User: Here are a histone acetyltransferase from Paenibacillus, possibly just one domain of it, and a nanobody designed against it.

Target: MGDPLIGWAAARTNDVVFVYEQGGQVVGYIHGSPYELLFSGSLVNVLGFVVKKSRRNQGIGGKLIGHLEQWGQEHGFSGIKLLSHPSRTAAHRFYERRGYRFTKDQKNFIKNWQE

Starting nanobody: EVQLVESGGGVVQPGGSLRLSCAASGFLVEDYLMHWVRQAPGKGPEWVSSIAGLGGLTLYADSVKGRFTISRDNSKNTLYLQMNSLRPEDTALYYCARTLVDGVVLHTDLRYFQYSSQGTLVTVSS

Structure prediction before any mutation:
Amino acid sequence: MGDPLIGWAAARTNDVVFVYEQGGQVVGYIHGSPYELLFSGSLVNVLGFVVKKSRRNQGIGGKLIGHLEQWGQEHGFSGIKLLSHPSRTAAHRFYERRGYRFTKDQKNFIKNWQE
Amino acid sequence: EVQLVESGGGVVQPGGSLRLSCAASGFLVEDYLMHWVRQAPGKGPEWVSSIAGLGGLTLYADSVKGRFTISRDNSKNTLYLQMNSLRPEDTALYYCARTLVDGVVLHTDLRYFQYSSQGTLVTVSS
């Protein structure tokens, strides 16, 4: 039986980015990373999701996350995981309209080796 | 007219370093998703790394992560690839490219990569 943590670490390096290019410019992107789980279906974790302010409310966000959802399904992931700051209520409504479910609030802790 | 001119390739021993350059004209590198792509002898193209101006986004293929660093200098409209700890399997012809599309595309979707030159050869051998 192979060591699943070894395979898990190798899979972490298969990040995916969809970009939206419009009028000769990148105006948005979504960055997904494999979130491998030992005891449940693996997810795509959204690490970045940006649309230029001047181009918002034109459906760009929906197209970006829709492509990530399709990519995740085609690659055997069970869903998408994301975190959103509590104050971003418009983003929360956007996710809810697309079928995302709020699960919980969490405290975020980081330890940096280089500090 | 869009042009991308690569330079900085050469012959190095395993463990060595090289820095590739890609001088762009006809567009601003800061506006596009820019890439390094390599093609080893007898193999198809392999995406290596990408950089975009928006959000400071940089991305690397698993095979080069931790060894290669993509960067750009907007004042010189030039893209760079710093290659450290080189291995024989890094031997390839290296190209820079931009993604050119109207809409959404995966960053490694080679169908939308625009090239304009012959690349620069990197040979890693003892």

How does the nanobody sit?

Reply: All structures and binding outcomes here are predictions, with no experiment behind them. Numbering is sequential along each chain, not by an antibody scheme.

The nanobody's CDR3 loop runs alongside a target strand, its Gly103, Val105 and His107 making backbone hydrogen bonds with target Glu21, Val19 and Val17, respectively. Binder Asp31 pairs likewise with target Val26. The binder's Leu33, Leu54, Leu57 and Leu59 cover a largely hydrophobic sheet surface, while its Val104 reaches toward a helix. Each candidate is built on and compared with the template, the best design so far.

User: Binder Leu59 rests against target Val17. Does mutating leucine 59 to glutamate favour binding or disfavour it?

Reply: It strongly disfavours predicted binding, and no reliable pose emerges. A carboxylate probably pays heavily for shedding water beside a valine.

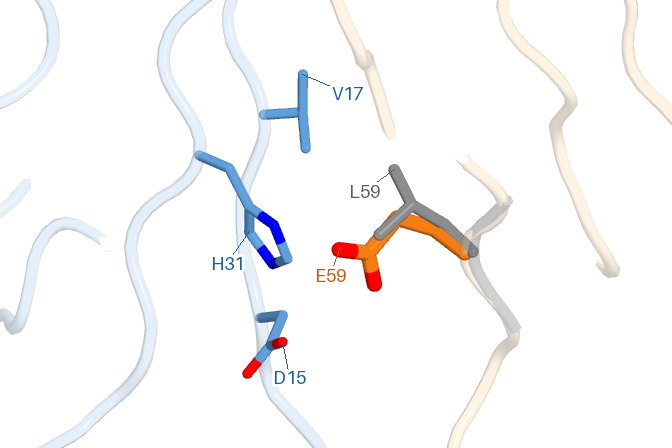
Leucine 59 to glutamate, overlaid on the template's pose, with the old side chain gray, the new one orange, and target Asp15, Val17 and His31 blue. In every panel, a dashed line is a polar contact in that particular model; the text goes by what most predictions agree on, which may be fewer bonds.

User: Binder Leu57 touches target Val17 and Tyr29. Does leucine 57 to tryptophan impair binding?

Reply: Yes, predicted binding is impaired, and the placement becomes uncertain. Tryptophan is still hydrophobic, so its size or shape may be the difficulty.

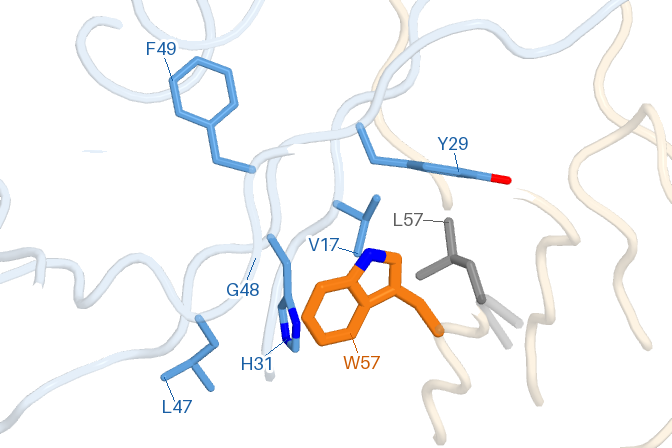
Leucine 57 to tryptophan, near target Val17, Tyr29 and His31.

User: Besides its backbone bond, binder Asp31 contacts target Gln25, while binder Gly55 grazes target Tyr29. Summarise the consequence of aspartate 31 to phenylalanine with glycine 55 to aspartate.

Reply: Reduced binding is predicted, without a dependable pose. One mutation adds an aromatic ring and the other a charged side chain, and this candidate cannot separate their effects.

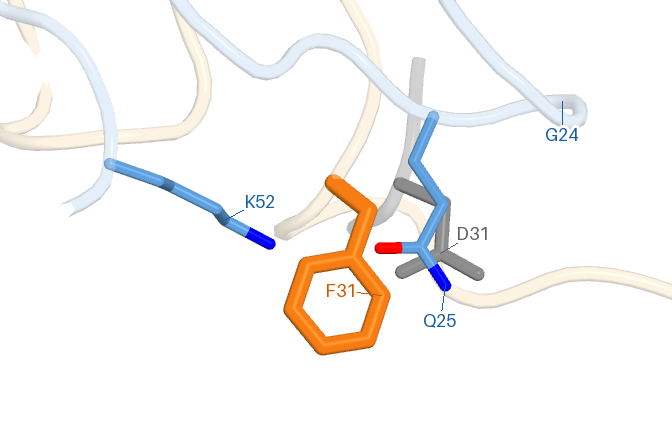
Aspartate 31 to phenylalanine, with target Gly24, Gln25 and Lys52.

User: At that same spot beside target Tyr29, does binder glycine 55 to asparagine alone favour binding or disfavour it?

Reply: It disfavours binding in the prediction, leaving the pose unresolved. Both candidates that replace this glycine lose ground, suggesting tight space or a backbone shape that glycine adopts more easily.

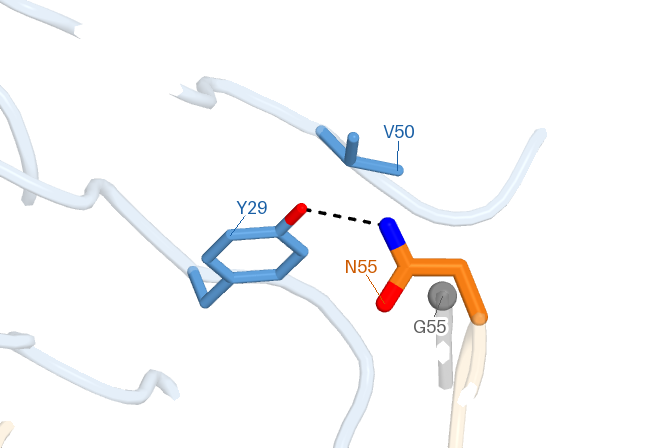
Glycine 55 to asparagine, beside target Tyr29 and Val50.

User: Returning to the contact with target Val17, does binder leucine 59 to serine impair binding?

Reply: Yes, modelled binding suffers, though less than with glutamate. There is no trustworthy pose, but the two results suggest that losing hydrophobic contact costs something and adding a negative charge costs more.

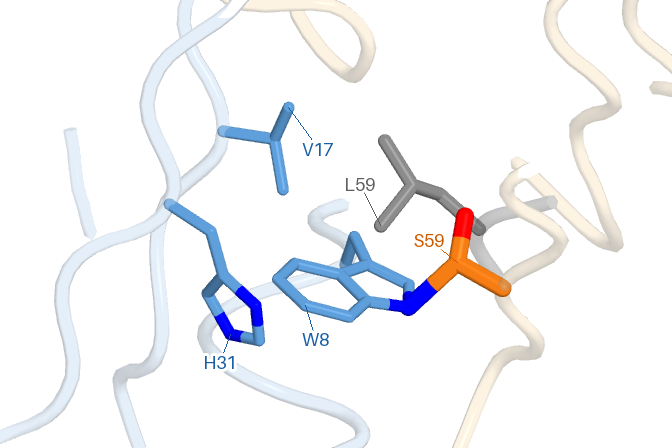
Leucine 59 to serine, with target Trp8, Val17 and His31.

User: Binder Val105 pairs with target Val19, and binder Leu106 lies against target Val16 and Phe18. Summarise the effect of valine 105 to alanine with leucine 106 to tryptophan.

Reply: Weaker binding is expected, with no clear docking arrangement. Alanine suits a strand less well than valine, and tryptophan might crowd its neighbours. Either or both could be responsible.

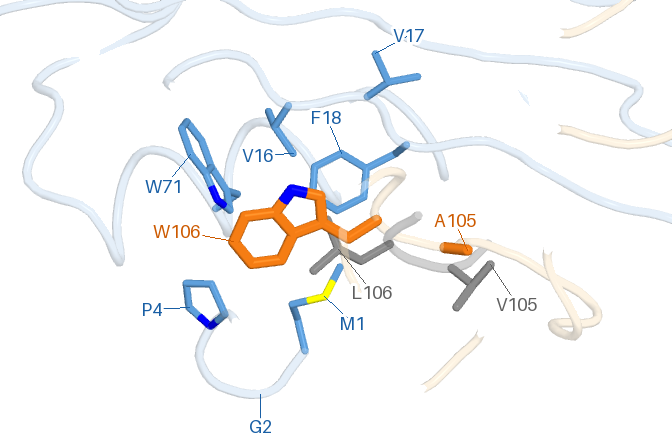
Valine 105 to alanine and leucine 106 to tryptophan, near target Val16, Val17 and Phe18.

User: Binder Gly103 bonds to the backbone of target Glu21. Does glycine 103 to isoleucine favour binding or disfavour it?

Reply: It sharply disfavours computed binding, and the nanobody cannot be placed reliably. A branched side chain probably prevents the close approach that the backbones need.

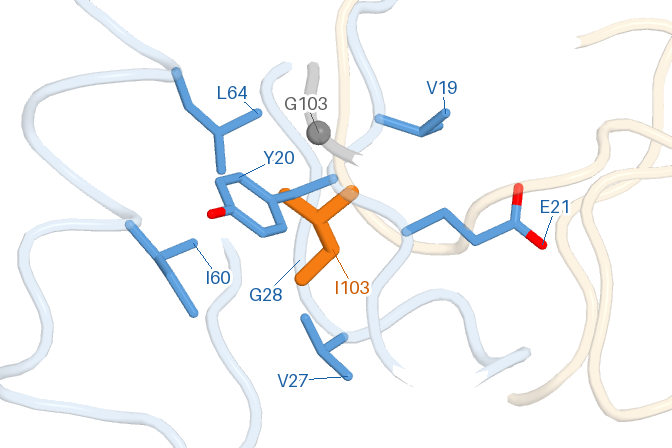
Glycine 103 to isoleucine, overlaid on the template's pose near target Val19, Tyr20 and Glu21.

User: Binder Leu100 only brushes target Glu21. Does leucine 100 to glycine impair binding?

Reply: Yes, predicted binding falls and the pose is uncertain. So slight a contact hardly explains this, although glycine may make the loop too flexible.

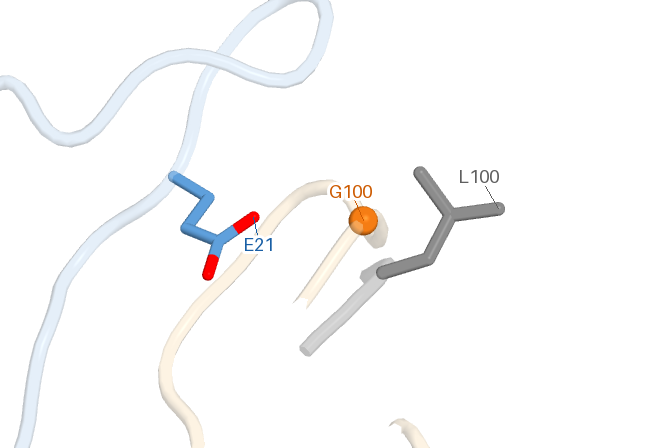
Leucine 100 to glycine, beside target Glu21.

User: Binder Val104 nestles among target Phe18, Tyr20, Leu64 and His67. Summarise the consequence of valine 104 to methionine.

Reply: Predicted binding is essentially unaltered. Methionine keeps those contacts and reaches target Lys63, while binder Tyr32 loses its packing against target Glu21. The site seems to accept a longer hydrophobic chain without rewarding it, so the starting design remains the template.

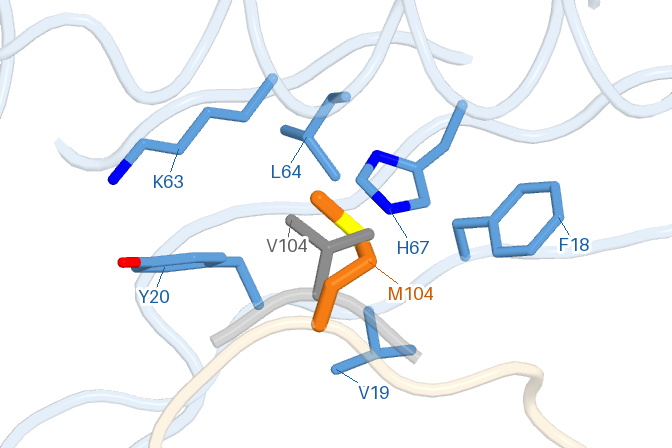
Valine 104 to methionine, among target Phe18, Tyr20, Lys63, Leu64 and His67.

User: Binder Leu33 covers target Val19. Does leucine 33 to glutamine favour binding or disfavour it?

Reply: It heavily disfavours modelled binding, and no convincing pose remains. Glutamine is similar in size, which points to polarity: a valine side chain offers its amide no hydrogen bonds.

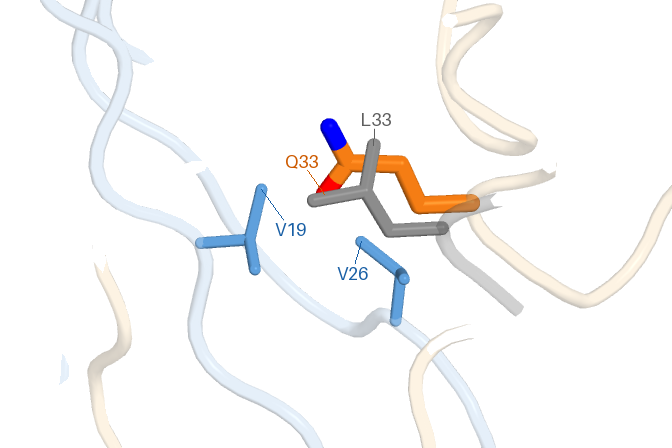
Leucine 33 to glutamine, with target Val19 and Val26.

User: Binder Tyr32 leans on target Glu21 and Gly24, hydrogen bonding to the latter's backbone. Does tyrosine 32 to serine impair binding?

Reply: No, it improves predicted binding, and this candidate becomes the template. Serine only skims target Gly24 and Val26, so the contacts do not explain the gain. Perhaps removing the ring lets neighbouring loops settle more comfortably.

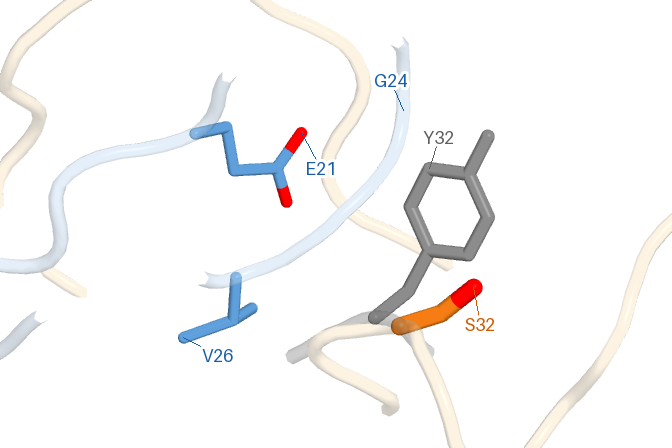
Tyrosine 32 to serine, near target Glu21, Gly24 and Val26.

User: Binder Val101 touches target Glu21 and hydrogen bonds to it through its own backbone. Summarise the effect of valine 101 to histidine.

Reply: Enhanced binding is predicted, so His101 joins Ser32 in the template. The backbone bond stays, the packing goes, and binder Asp102 gains a hydrogen bond to the backbone of target Gly23. The benefit may come from a small adjustment of the loop.

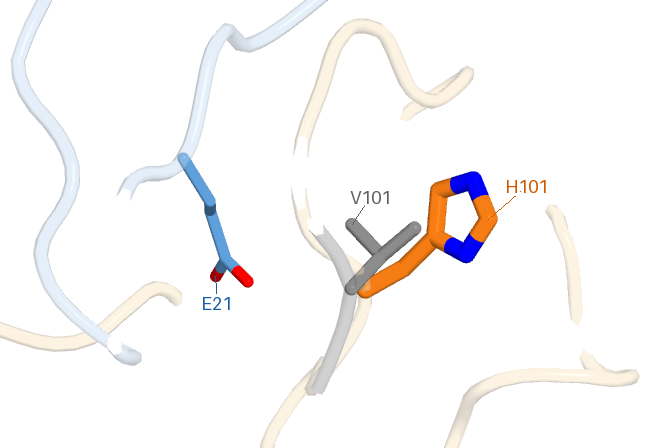
Valine 101 to histidine, beside target Glu21.

User: Binder Leu54 now contacts target Val26, Val27, Gly28, Tyr29, Val50 and Lys52. Does leucine 54 to lysine favour binding or disfavour it?

Reply: It greatly disfavours predicted binding and yields no credible pose. Lysine would probably bury a charge in a mostly nonpolar patch, close to the like charge of target Lys52.

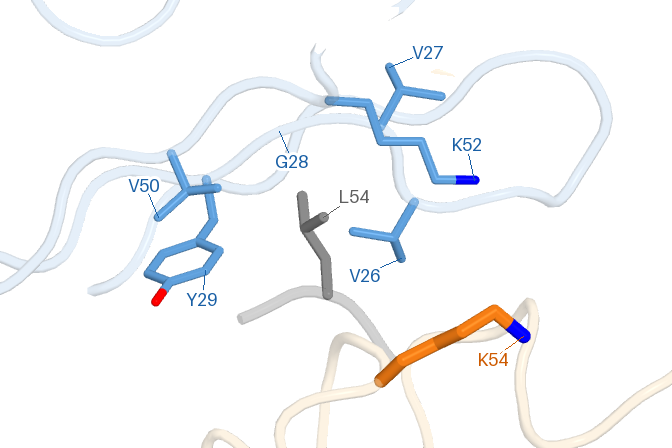
Leucine 54 to lysine, overlaid on the template's pose near target Val27, Tyr29, Val50 and Lys52.

User: Binder Asp31 still touches target Gln25 and pairs with target Val26. Does aspartate 31 to tyrosine impair binding?

Reply: No, computed binding is left about intact, and the template keeps aspartate. Both interactions persist, plausibly because a backbone bond depends little on the side chain. This tolerance hints that replacing binder Gly55 was the trouble in the earlier phenylalanine candidate, though the template has since changed.

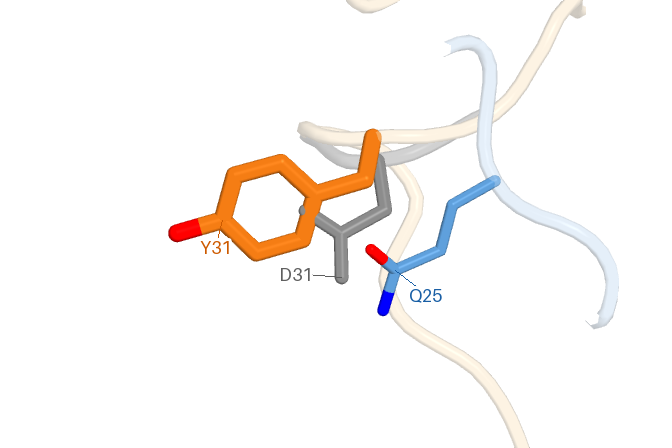
Aspartate 31 to tyrosine, beside target Gln25.

User: Binder Asp102 bonds to target Gly23, and binder Leu106 meets target Val16 and Phe18. Summarise the consequence of aspartate 102 to histidine with leucine 106 to glutamine.

Reply: Predicted binding is reduced, so neither is kept. Histidine rests against target Gln22 but lacks the hydrogen bond, while glutamine retains leucine's neighbours. The cost could lie in the missing bond, in a polar amide on a hydrophobic surface, or in both.

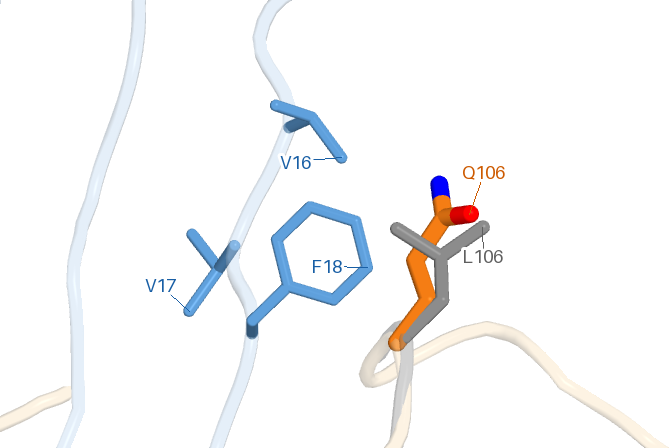
Leucine 106 to glutamine, with target Val16, Val17 and Phe18.

User: Binder His107 contacts target Val16 and Val17, with both backbone pairing and a side-chain hydrogen bond to the latter's backbone. Does histidine 107 to valine favour binding or disfavour it?

Reply: It favours predicted binding and enters the template. Valine keeps only the backbone pairing and packing with target Val17, while binder Asp62 gains contact with target Arg12. Valine's preference for strands may steady the pairing enough to outweigh the lost contacts.

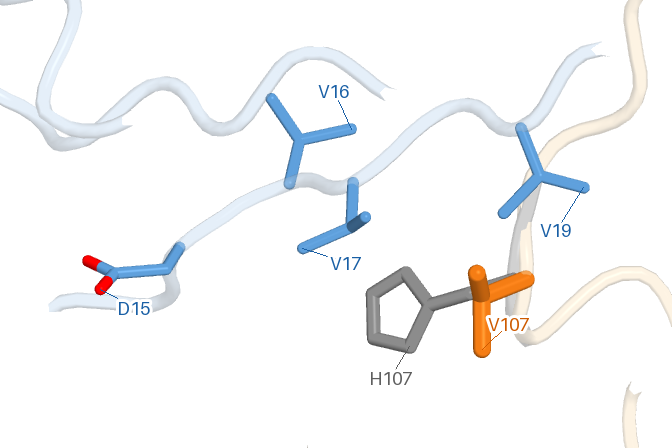
Histidine 107 to valine, near target Val16, Val17 and Val19.

User: Binder Ala52 touches target Val26, and the backbone of binder His101 bonds to target Glu21. Does alanine 52 to valine with histidine 101 to lysine impair binding?

Reply: No, modelled binding improves, and both mutations carry forward. Binder Val52 meets target Val19, binder Lys101 keeps the backbone bond, and binder Leu57 gains contact with target His31. Fuller hydrophobic packing may help, as may a positive charge near the glutamate, although no salt bridge appears. Neither mutation can be credited alone.

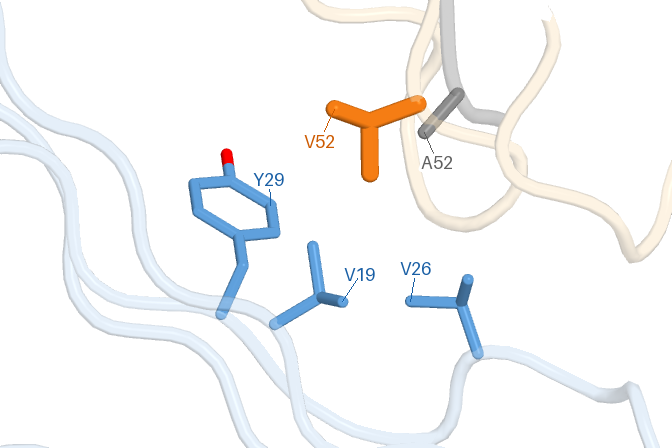
Alanine 52 to valine, with the previous binder overlaid on the new pose near target Val19, Val26 and Tyr29.

User: Binder Leu100 lightly touches target Glu21 and Gly24. Summarise the effect of leucine 100 to serine.

Reply: Expected binding is about the same, so the template keeps leucine. Serine makes the same faint contacts, suggesting that glycine's earlier penalty reflects backbone freedom more than lost bulk.

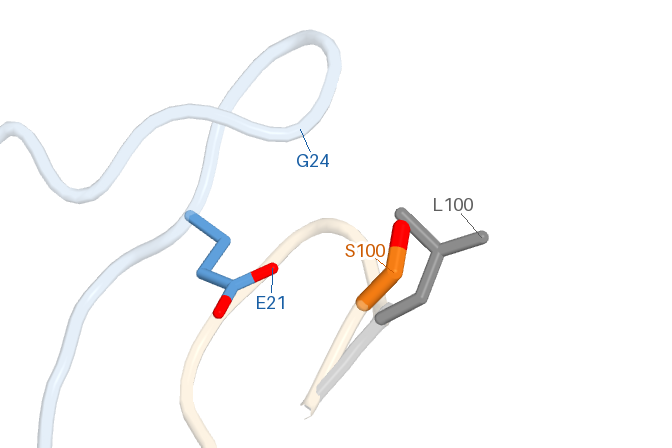
Leucine 100 to serine, beside target Glu21 and Gly24.

User: Which design ranks best overall?

Reply: The one combining tyrosine 32 to serine, alanine 52 to valine, valine 101 to lysine and histidine 107 to valine. Its predicted binding is far better than the starting design's, and its interface is modelled with confidence.

Final nanobody: EVQLVESGGGVVQPGGSLRLSCAASGFLVEDSLMHWVRQAPGKGPEWVSSIVGLGGLTLYADSVKGRFTISRDNSKNTLYLQMNSLRPEDTALYYCARTLKDGVVLVTDLRYFQYSSQGTLVTVSS

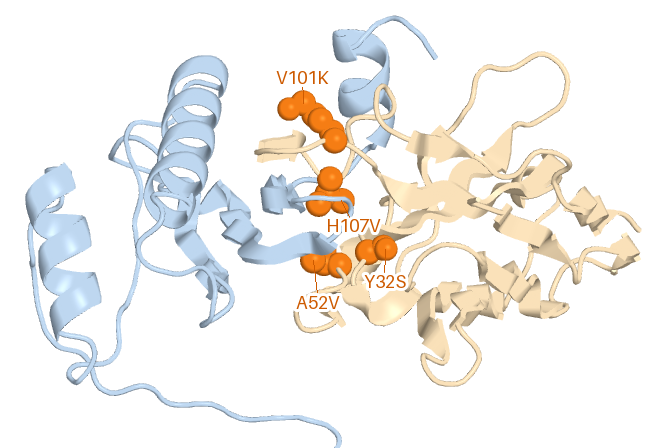
The final complex, with the target pale blue, the binder pale orange and side chains that differ from the start as orange spheres.

User: What does this target want from a binder?

Reply: The predictions favour backbone pairing supported by hydrophobic side chains of moderate size. Binder positions 103, 105 and 107 pair with target Glu21, Val19 and Val17, and do best here as glycine, valine and valine. Between them, binder position 104 accepts valine or methionine against the target's strand and helix, and binder Leu106 covers target Phe18.

On the sheet, the favoured arrangement puts binder Leu33 and Val52 on target Val19, binder Leu57 and Leu59 on target Val17, and binder Leu54 on target Val27, Gly28 and Val50.

Polar residues fit elsewhere on the binder: a small serine at 32, histidine or lysine at 101, and an aspartate at 102 that bonds to target Gly23. Binder position 31 pairs with target Val26 as either aspartate or tyrosine.

The predictions argue against polar or charged replacements for the binder's leucines at 33, 54 and 59, tryptophan's bulk at 57, replacing the glycines at 55 and 103, and introducing glycine at 100.